User: What is the target, and where does the binder sit?

Expert: It is an archaeal EF-hand domain-containing protein. The site spans an aspartate-rich loop and nearby helices bearing lysines and hydrophobic side chains.

User: The binder is an antibody Fv, with heavy (HC) and light (LC) chains.

Target: MANNSALEKLKNVMNDAGKSVEELFAEMDADGDGTINGPEFYKGVKKLVGEALTPDQISMIIAAFDTNGDNRIDVMELRNALA

Starting design: VH: QVQLPESGPRLVKPSETLSLTCSVSGESISRRDVAWTWIRQHPGKGLEWIGNIYHTGKTEYSPSLKTRLTISIDTSKNQFYLRLNSATAADTAVYYCARNRNLKASSGVDDKTIDVWGQGTTVTVSS VL: DIVMTQSPLSLPVTPGEPASISCRSSQSLPEYEGHYFLDWYLQKPGQSPQLLIYLDSNRFSGVPDRFSGSGSGTYFTLKISRVEAEDVGVYYCMQNEDTPNTFGQGTKVEIK

In silico complex, binder last:
Amino acid sequence: MANNSALEKLKNVMNDAGKSVEELFAEMDADGDGTINGPEFYKGVKKLVGEALTPDQISMIIAAFDTNGDNRIDVMELRNALA
Amino acid sequence: QVQLPESGPRLVKPSETLSLTCSVSGESISRRDVAWTWIRQHPGKGLEWIGNIYHTGKTEYSPSLKTRLTISIDTSKNQFYLRLNSATAADTAVYYCARNRNLKASSGVDDKTIDVWGQGTTVTVSS
Amino acid sequence: DIVMTQSPLSLPVTPGEPASISCRSSQSLPEYEGHYFLDWYLQKPGQSPQLLIYLDSNRFSGVPDRFSGSGSGTYFTLKISRVEAEDVGVYYCMQNEDTPNTFGQGTKVEIK
């Protein structure tokens, strides 16, 4: 469970916009494979909350959950961290 | 090896529904990392993205067409479909289906990119 | 919507000479991990479009190394170092940053 200021900013921005974690996942993992890559996450966040986070902030979140270093994020781990 | 032939009526009357089929051959339409895509090209003009569908049935639509647009998929036939209601002359175009799949750069970043296009089918909307 | 504007719209070339096509976006495209979400396509006469360049500068499989893409922010360029007769057609840029994905209006490259 990384202490990630970009992750906390995402939580705050989503809460302020009235957007749920379920809505974010609907944008990110459209093909249902249980993982997302960096561009899917970046574009999903952008679709949901606009440009509230920068690419660098999004990359920090990805790095915190990219346990294999392959630029892929486990959807379940991210969902749990955002809940 | 992957081919995406489009088929459907070449002439559509105004106010009627434009309906097209893309038949995917050479691979399964149920492939997880693909967005199956419709794009059109207006006469003497550029290309316009219409929308995507995934094997799960989830869709993404161009906002300008969304109210008239339905994209659907039939995995048992290895086909996906375009329906555009209330056709007008502005819908006259060559319609392409396409495969939009993850392509990886040498850096390791990958993103969905249109790498295969169908041959295109011309649809004319006229009385 | 992000509007993509290409220049020039018509580009007559002599075989063996370089060619350059520019593409401008109506808003800045952010850099993601060293890349921009900007693709280039070629539509040869009578054919469907085909992918040339993706993620701003990566050549698609089978594309000759005379093609290169570069750029940042609002300004992107496709260069052909030595034009060949088979390179004629209409070139399109497309931004893949935001939906709807949008194309430039095209640049027609032809032998003069």

How should I read the results?

Expert: All structures and binding changes are computed, not measured. Numbering runs sequentially along each chain, and residues without HC or LC belong to the target. Each mutant is built on and compared with the baseline, the best design so far.

User: Do HC Tyr54Phe and LC Tyr32His make this binder stickier?

Expert: No, it is predicted to be far less sticky. In the baseline, HC Tyr54 rests against Ala30 and Asp31, while LC Tyr32 covers Gly38, Pro39, Tyr42 and Ile62. A smaller, more polar histidine may suit that patch poorly, but the mutant cannot be placed reliably, so the cause is uncertain.

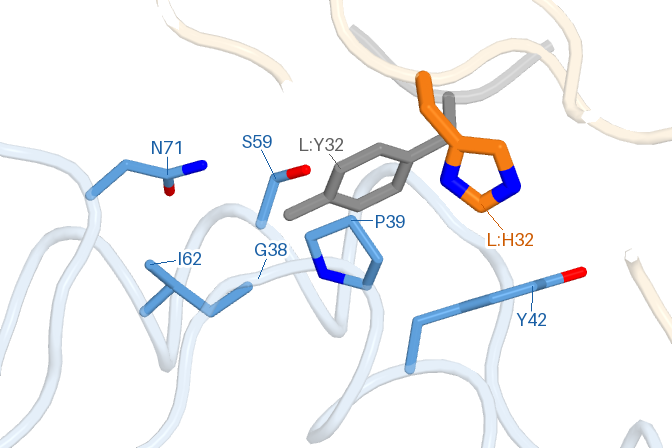
LC Tyr32His overlaid on the baseline pose near Pro39 and Tyr42, with the old side chain gray, the new orange and target residues blue. Only one of the repeated predictions is pictured each time, with dashes for its possible hydrogen bonds; some don't hold up in repeat predictions, and the text doesn't count them.

User: Is the mutant with HC Asp33Lys, HC Lys58Arg and LC Pro30Val worth pursuing?

Expert: Yes, it is predicted to bind better and becomes the baseline. HC Asp33 only grazes Asp31, whereas the lysine forms a salt bridge with the target's Asp33 and a backbone hydrogen bond to Asp31. Positive charge plausibly suits this acidic loop, despite nearby Arg72. HC Arg58 keeps the hydrogen bond to Ala26's backbone and adds a salt bridge to Glu27. LC Val30 nestles against Tyr42 and Pro55, which proline scarcely reaches. The credit cannot be divided among them.

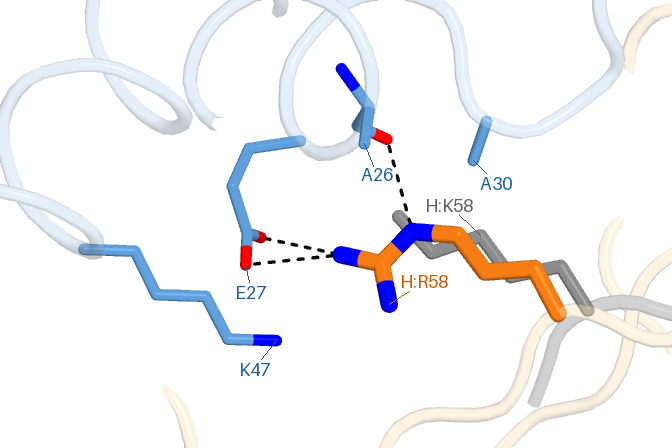
HC Lys58Arg with Ala26, Glu27, Ala30 and Lys47.

User: Would LC Val30Ile with LC Glu33Asn raise or lower binding?

Expert: Lower it, the prediction says. Isoleucine touches the same Tyr42 and Pro55 as valine, but the shorter asparagine loses LC Glu33's hydrogen bond to Ser59. A salt bridge from LC Asp98 to Lys46 also disappears, and either loss could contribute.

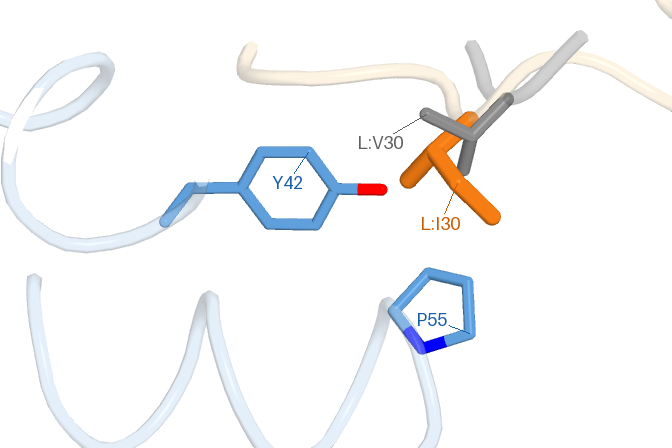
LC Val30Ile beside Tyr42 and Pro55.

User: What happens with HC Asp111Ile, LC Val30Asp and LC Asn96Asp?

Expert: Predicted binding gets much weaker. HC Ile111 still touches Pro39 but gives up the salt bridge to Lys43, although LC Asp96 forms one. LC Asp30 hydrogen-bonds to Tyr42 but leaves Pro55. Putting charge against that hydrophobic surface may cost more than the new bond repays.

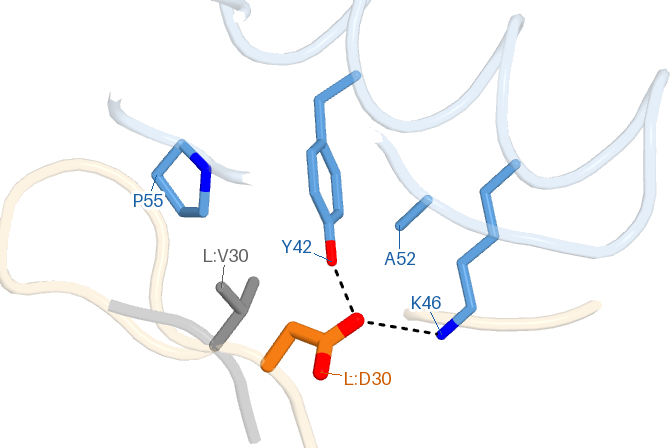
LC Val30Asp near Tyr42, Lys46 and Pro55.

User: Would HC Tyr54Ala, HC Arg58Phe and LC Tyr32Arg bind weaker or stronger?

Expert: Far weaker in the prediction, with no dependable binding geometry. Alanine removes the ring lying on Ala30 and Asp31, phenylalanine cannot make HC Arg58's polar bonds, and LC Arg32 brings charge to the Pro39 and Tyr42 patch. Any of these could be responsible.

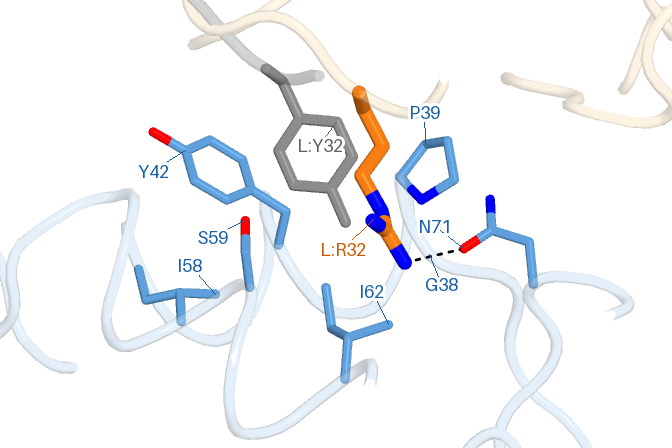
LC Tyr32Arg near Gly38, Pro39 and Tyr42.

User: Do LC Val30Met and LC Thr99Asn make it stickier?

Expert: No, less sticky, as modelled. Methionine contacts Tyr42 and Pro55 just as valine does, and LC Asn99, like threonine, only brushes Lys47. The contacts do not explain the drop.

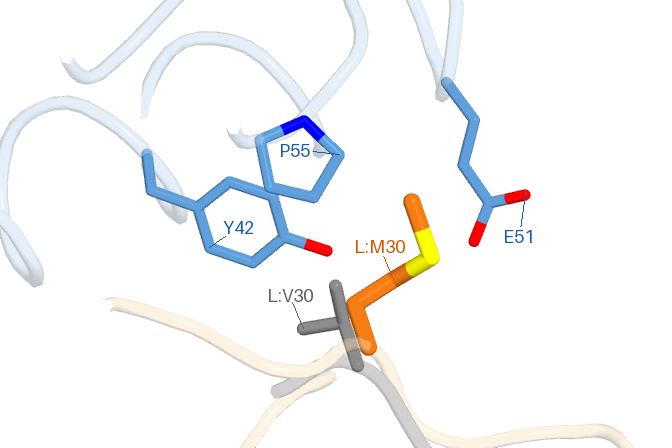
LC Val30Met near Tyr42, Glu51 and Pro55.

User: Is HC Glu60Asp with HC Asp110Lys and LC Phe37Asp worth pursuing?

Expert: No, it is expected to bind worse, and the binder shifts position. The shorter HC Asp60 loses the salt bridge to Lys47. Reversing the charge at HC 110 forfeits hydrogen bonds to Asn37 and a salt bridge to Arg72. LC Asp37 pairs with Lys43 but no longer covers Pro39 as the ring does. That new pairing apparently cannot offset the losses.

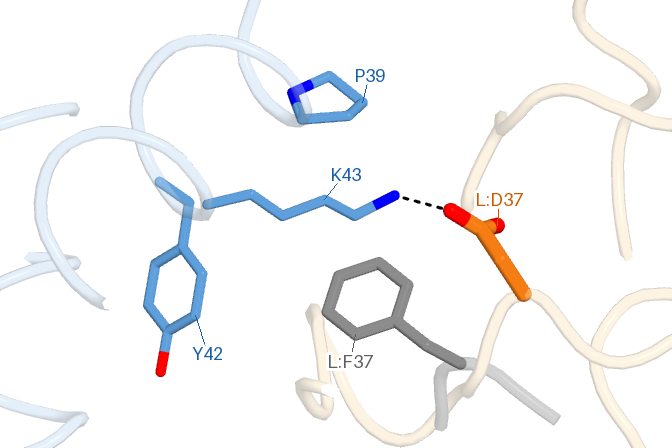
LC Phe37Asp near Pro39, Tyr42 and Lys43.

User: Should HC His55Arg with HC Val109Leu raise or lower binding?

Expert: Raise it, according to the prediction, so this becomes the baseline. HC Arg55 keeps histidine's hydrogen bond to the Asp31 backbone and also lies against that residue, adding positive charge by the acidic loop. The longer HC Leu109 settles onto Pro39, which valine hardly reaches. Both plausibly tighten the fit, though neither is tested alone.

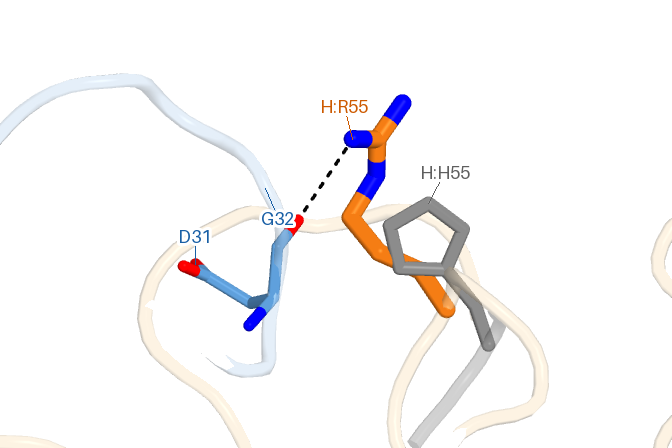
HC His55Arg beside Asp31 and Gly32.

User: What happens if we go with HC Tyr54Met, HC Arg55Ser and LC Tyr32Leu?

Expert: Computed binding gets weaker. Methionine preserves contact with Ala30 and Asp31, but the short serine loses HC Arg55's hold on Asp31. LC Leu32 reaches only Pro39 and Tyr42, whereas tyrosine also spans Gly38, Pro55 and Ile58. This suggests the patch needs breadth as well as hydrophobicity.

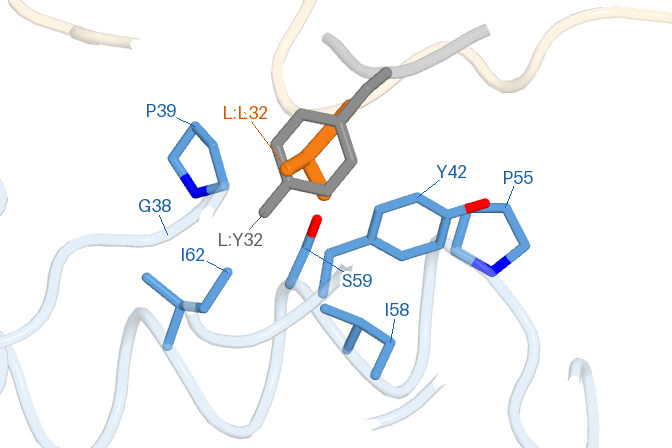
LC Tyr32Leu near Pro39, Tyr42, Pro55 and Ile58.

User: Would LC Tyr32Asn with LC Asp98Glu bind weaker or stronger?

Expert: Much weaker, by prediction, and its placement is uncertain. Glutamate retains the charge that pairs LC Asp98 with Lys46, though with longer reach. Trading the broad LC Tyr32 ring for a small polar amide is the more drastic change and the likelier cause.

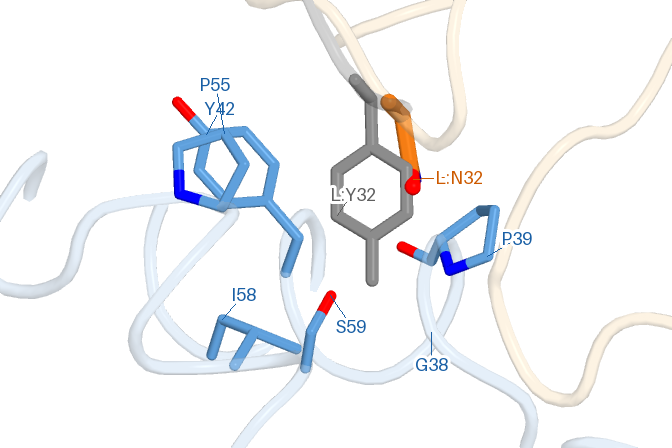
LC Tyr32Asn overlaid on the baseline pose near Pro39, Tyr42 and Ile58.

User: Do HC Tyr54Leu and LC Phe37Asp make the binder stickier?

Expert: No, the modelled binder is far less sticky. Leucine still meets Ala30 and Asp31. LC Asp37, however, loses the ring's packing on Pro39 and Lys43, and this time forms no salt bridge. That lost packing is a plausible cause, though leucine may also fit less well.

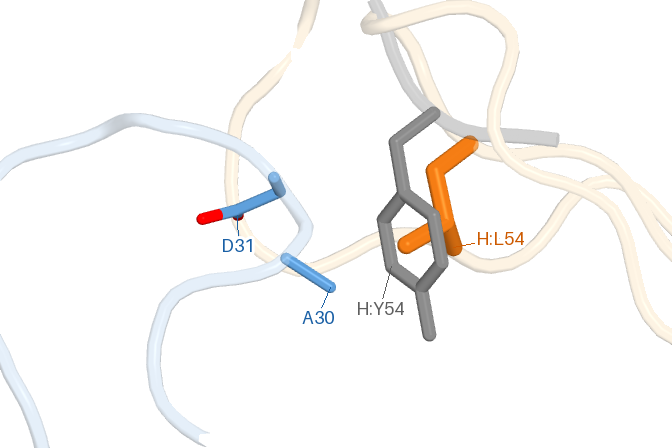
HC Tyr54Leu beside Ala30 and Asp31.

User: Is HC Arg58Phe with HC Asn102Gly and LC Phe37Ile worth pursuing?

Expert: No, predicted binding is far worse, with no trustworthy pose. HC Phe58 cannot reproduce arginine's bonds to Ala26 and Glu27, and LC Ile37 removes the ring over Pro39 and Lys43. HC Asn102 has little target contact, but glycine might loosen its loop.

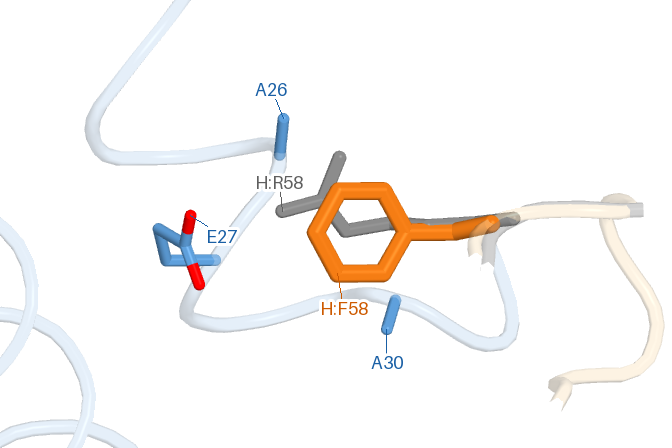
HC Arg58Phe overlaid on the baseline pose near Ala26, Glu27 and Ala30.

User: Would HC Lys33Trp with LC Glu31Leu raise or lower binding?

Expert: Lower it sharply, the prediction says, leaving the complex poorly defined. HC Lys33 pairs with the target's Asp33 and hydrogen-bonds to Thr35, while LC Glu31 merely skims Pro55. A bulky, uncharged tryptophan in that polar spot is the likelier problem.

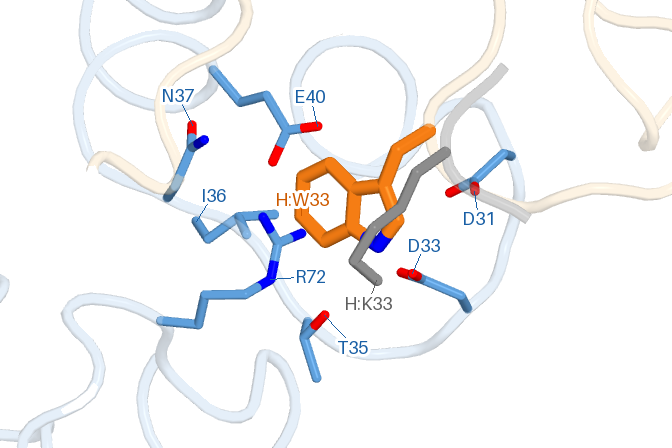
HC Lys33Trp overlaid on the baseline pose near the target's Asp31, Asp33, Thr35 and Arg72.

User: What happens with HC Arg58Gln and LC Tyr32Phe?

Expert: Predicted binding is roughly unchanged, so the baseline stays. Glutamine keeps the hydrogen bond to Ala26's backbone and the contact with Ala30, shedding both the Glu27 salt bridge and the like-charge neighbor Lys47. Phenylalanine covers the same patch as tyrosine. Unless the effects cancel, neither the charge at HC 58 nor the hydroxyl at LC 32 seems essential.

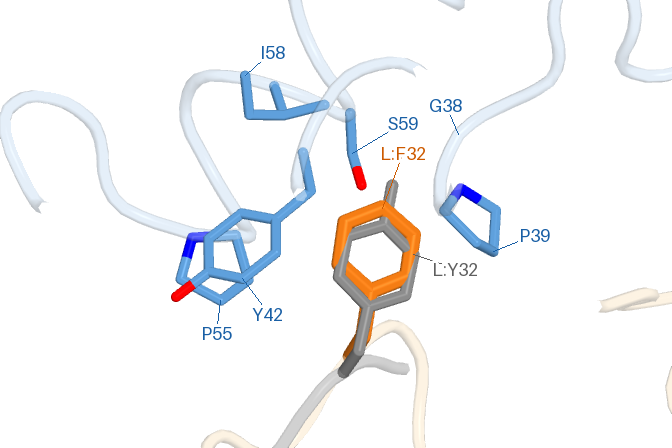
LC Tyr32Phe near Gly38, Pro39, Tyr42, Pro55 and Ile58.

User: Would HC Arg32Trp with LC Thr99Gln bind weaker or stronger?

Expert: Probably neither; the predictions are roughly equal, and the baseline stays. Arginine touches the target's Asp33, and tryptophan extends that contact to Asp31 and Gly32. LC Gln99 reaches far enough to hydrogen-bond with Lys47. But HC Arg55 loses its hydrogen bond to Asp31, perhaps offsetting these additions.

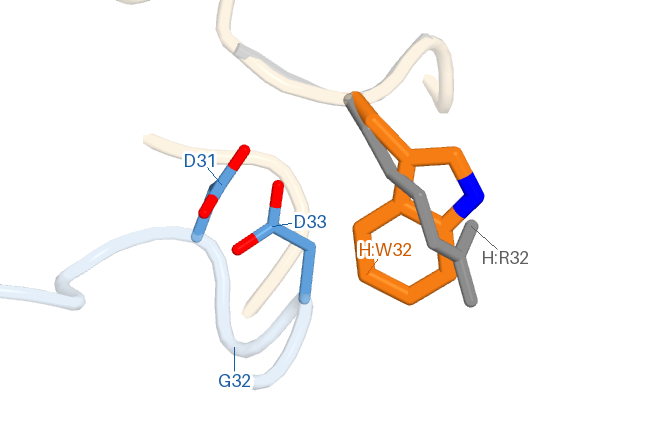
HC Arg32Trp beside the target's Asp31, Gly32 and Asp33.

User: Do HC Lys33Trp, HC Arg58Leu and LC Asp98Tyr make it stickier?

Expert: No, it is computed to be far less sticky, with no reliable pose. The replaced side chains form salt bridges to the target's Asp33, Glu27 and Lys46, respectively. Their uncharged replacements cannot, and leucine also lacks a side-chain donor for Ala26's backbone. Together these losses probably undermine the interface.

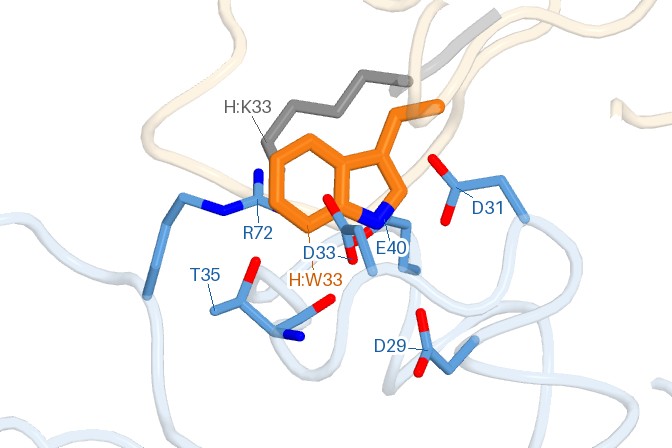
HC Lys33Trp overlaid on the baseline pose near the target's Asp31, Asp33, Thr35 and Glu40.

User: Which design is best overall?

Expert: The one carrying HC Asp33Lys, HC His55Arg, HC Lys58Arg, HC Val109Leu and LC Pro30Val. It is predicted to bind far better than the start, with a confidently modelled interface.

Final design: VH: QVQLPESGPRLVKPSETLSLTCSVSGESISRRKVAWTWIRQHPGKGLEWIGNIYRTGRTEYSPSLKTRLTISIDTSKNQFYLRLNSATAADTAVYYCARNRNLKASSGLDDKTIDVWGQGTTVTVSS VL: DIVMTQSPLSLPVTPGEPASISCRSSQSLVEYEGHYFLDWYLQKPGQSPQLLIYLDSNRFSGVPDRFSGSGSGTYFTLKISRVEAEDVGVYYCMQNEDTPNTFGQGTKVEIK

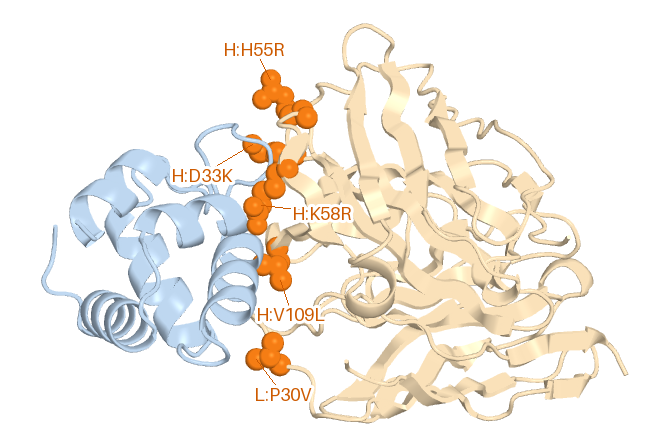
The whole final complex, with the target pale blue, the binder pale orange and side chains that differ from the start as orange spheres.

User: What does this target want from a binder?

Expert: Substitutions come in groups, so individual preferences are inferences. At the acidic loop, the predictions favor long, positive side chains at HC 33 and HC 55, alongside HC Tyr54. HC 58 seems to need a hydrogen-bond donor for Ala26's backbone, such as arginine or glutamine.

On the hydrophobic patch around Pro39, Tyr42 and Pro55, they favor tyrosine or phenylalanine at LC 32, with LC Phe37, HC Leu109 and a compact LC Val30. Around it, they favor keeping acidic partners for the lysines: HC Asp111 for Lys43, LC Glu97 and LC Asp98 for Lys46, and HC Glu60 for Lys47. HC Asp110 and LC Glu33 supply hydrogen bonds to Asn37 and Ser59.

The predictions argue against shrinking the aromatic side chains, putting charge on the hydrophobic patch, or placing bulky hydrophobic residues at HC 33 and HC 58.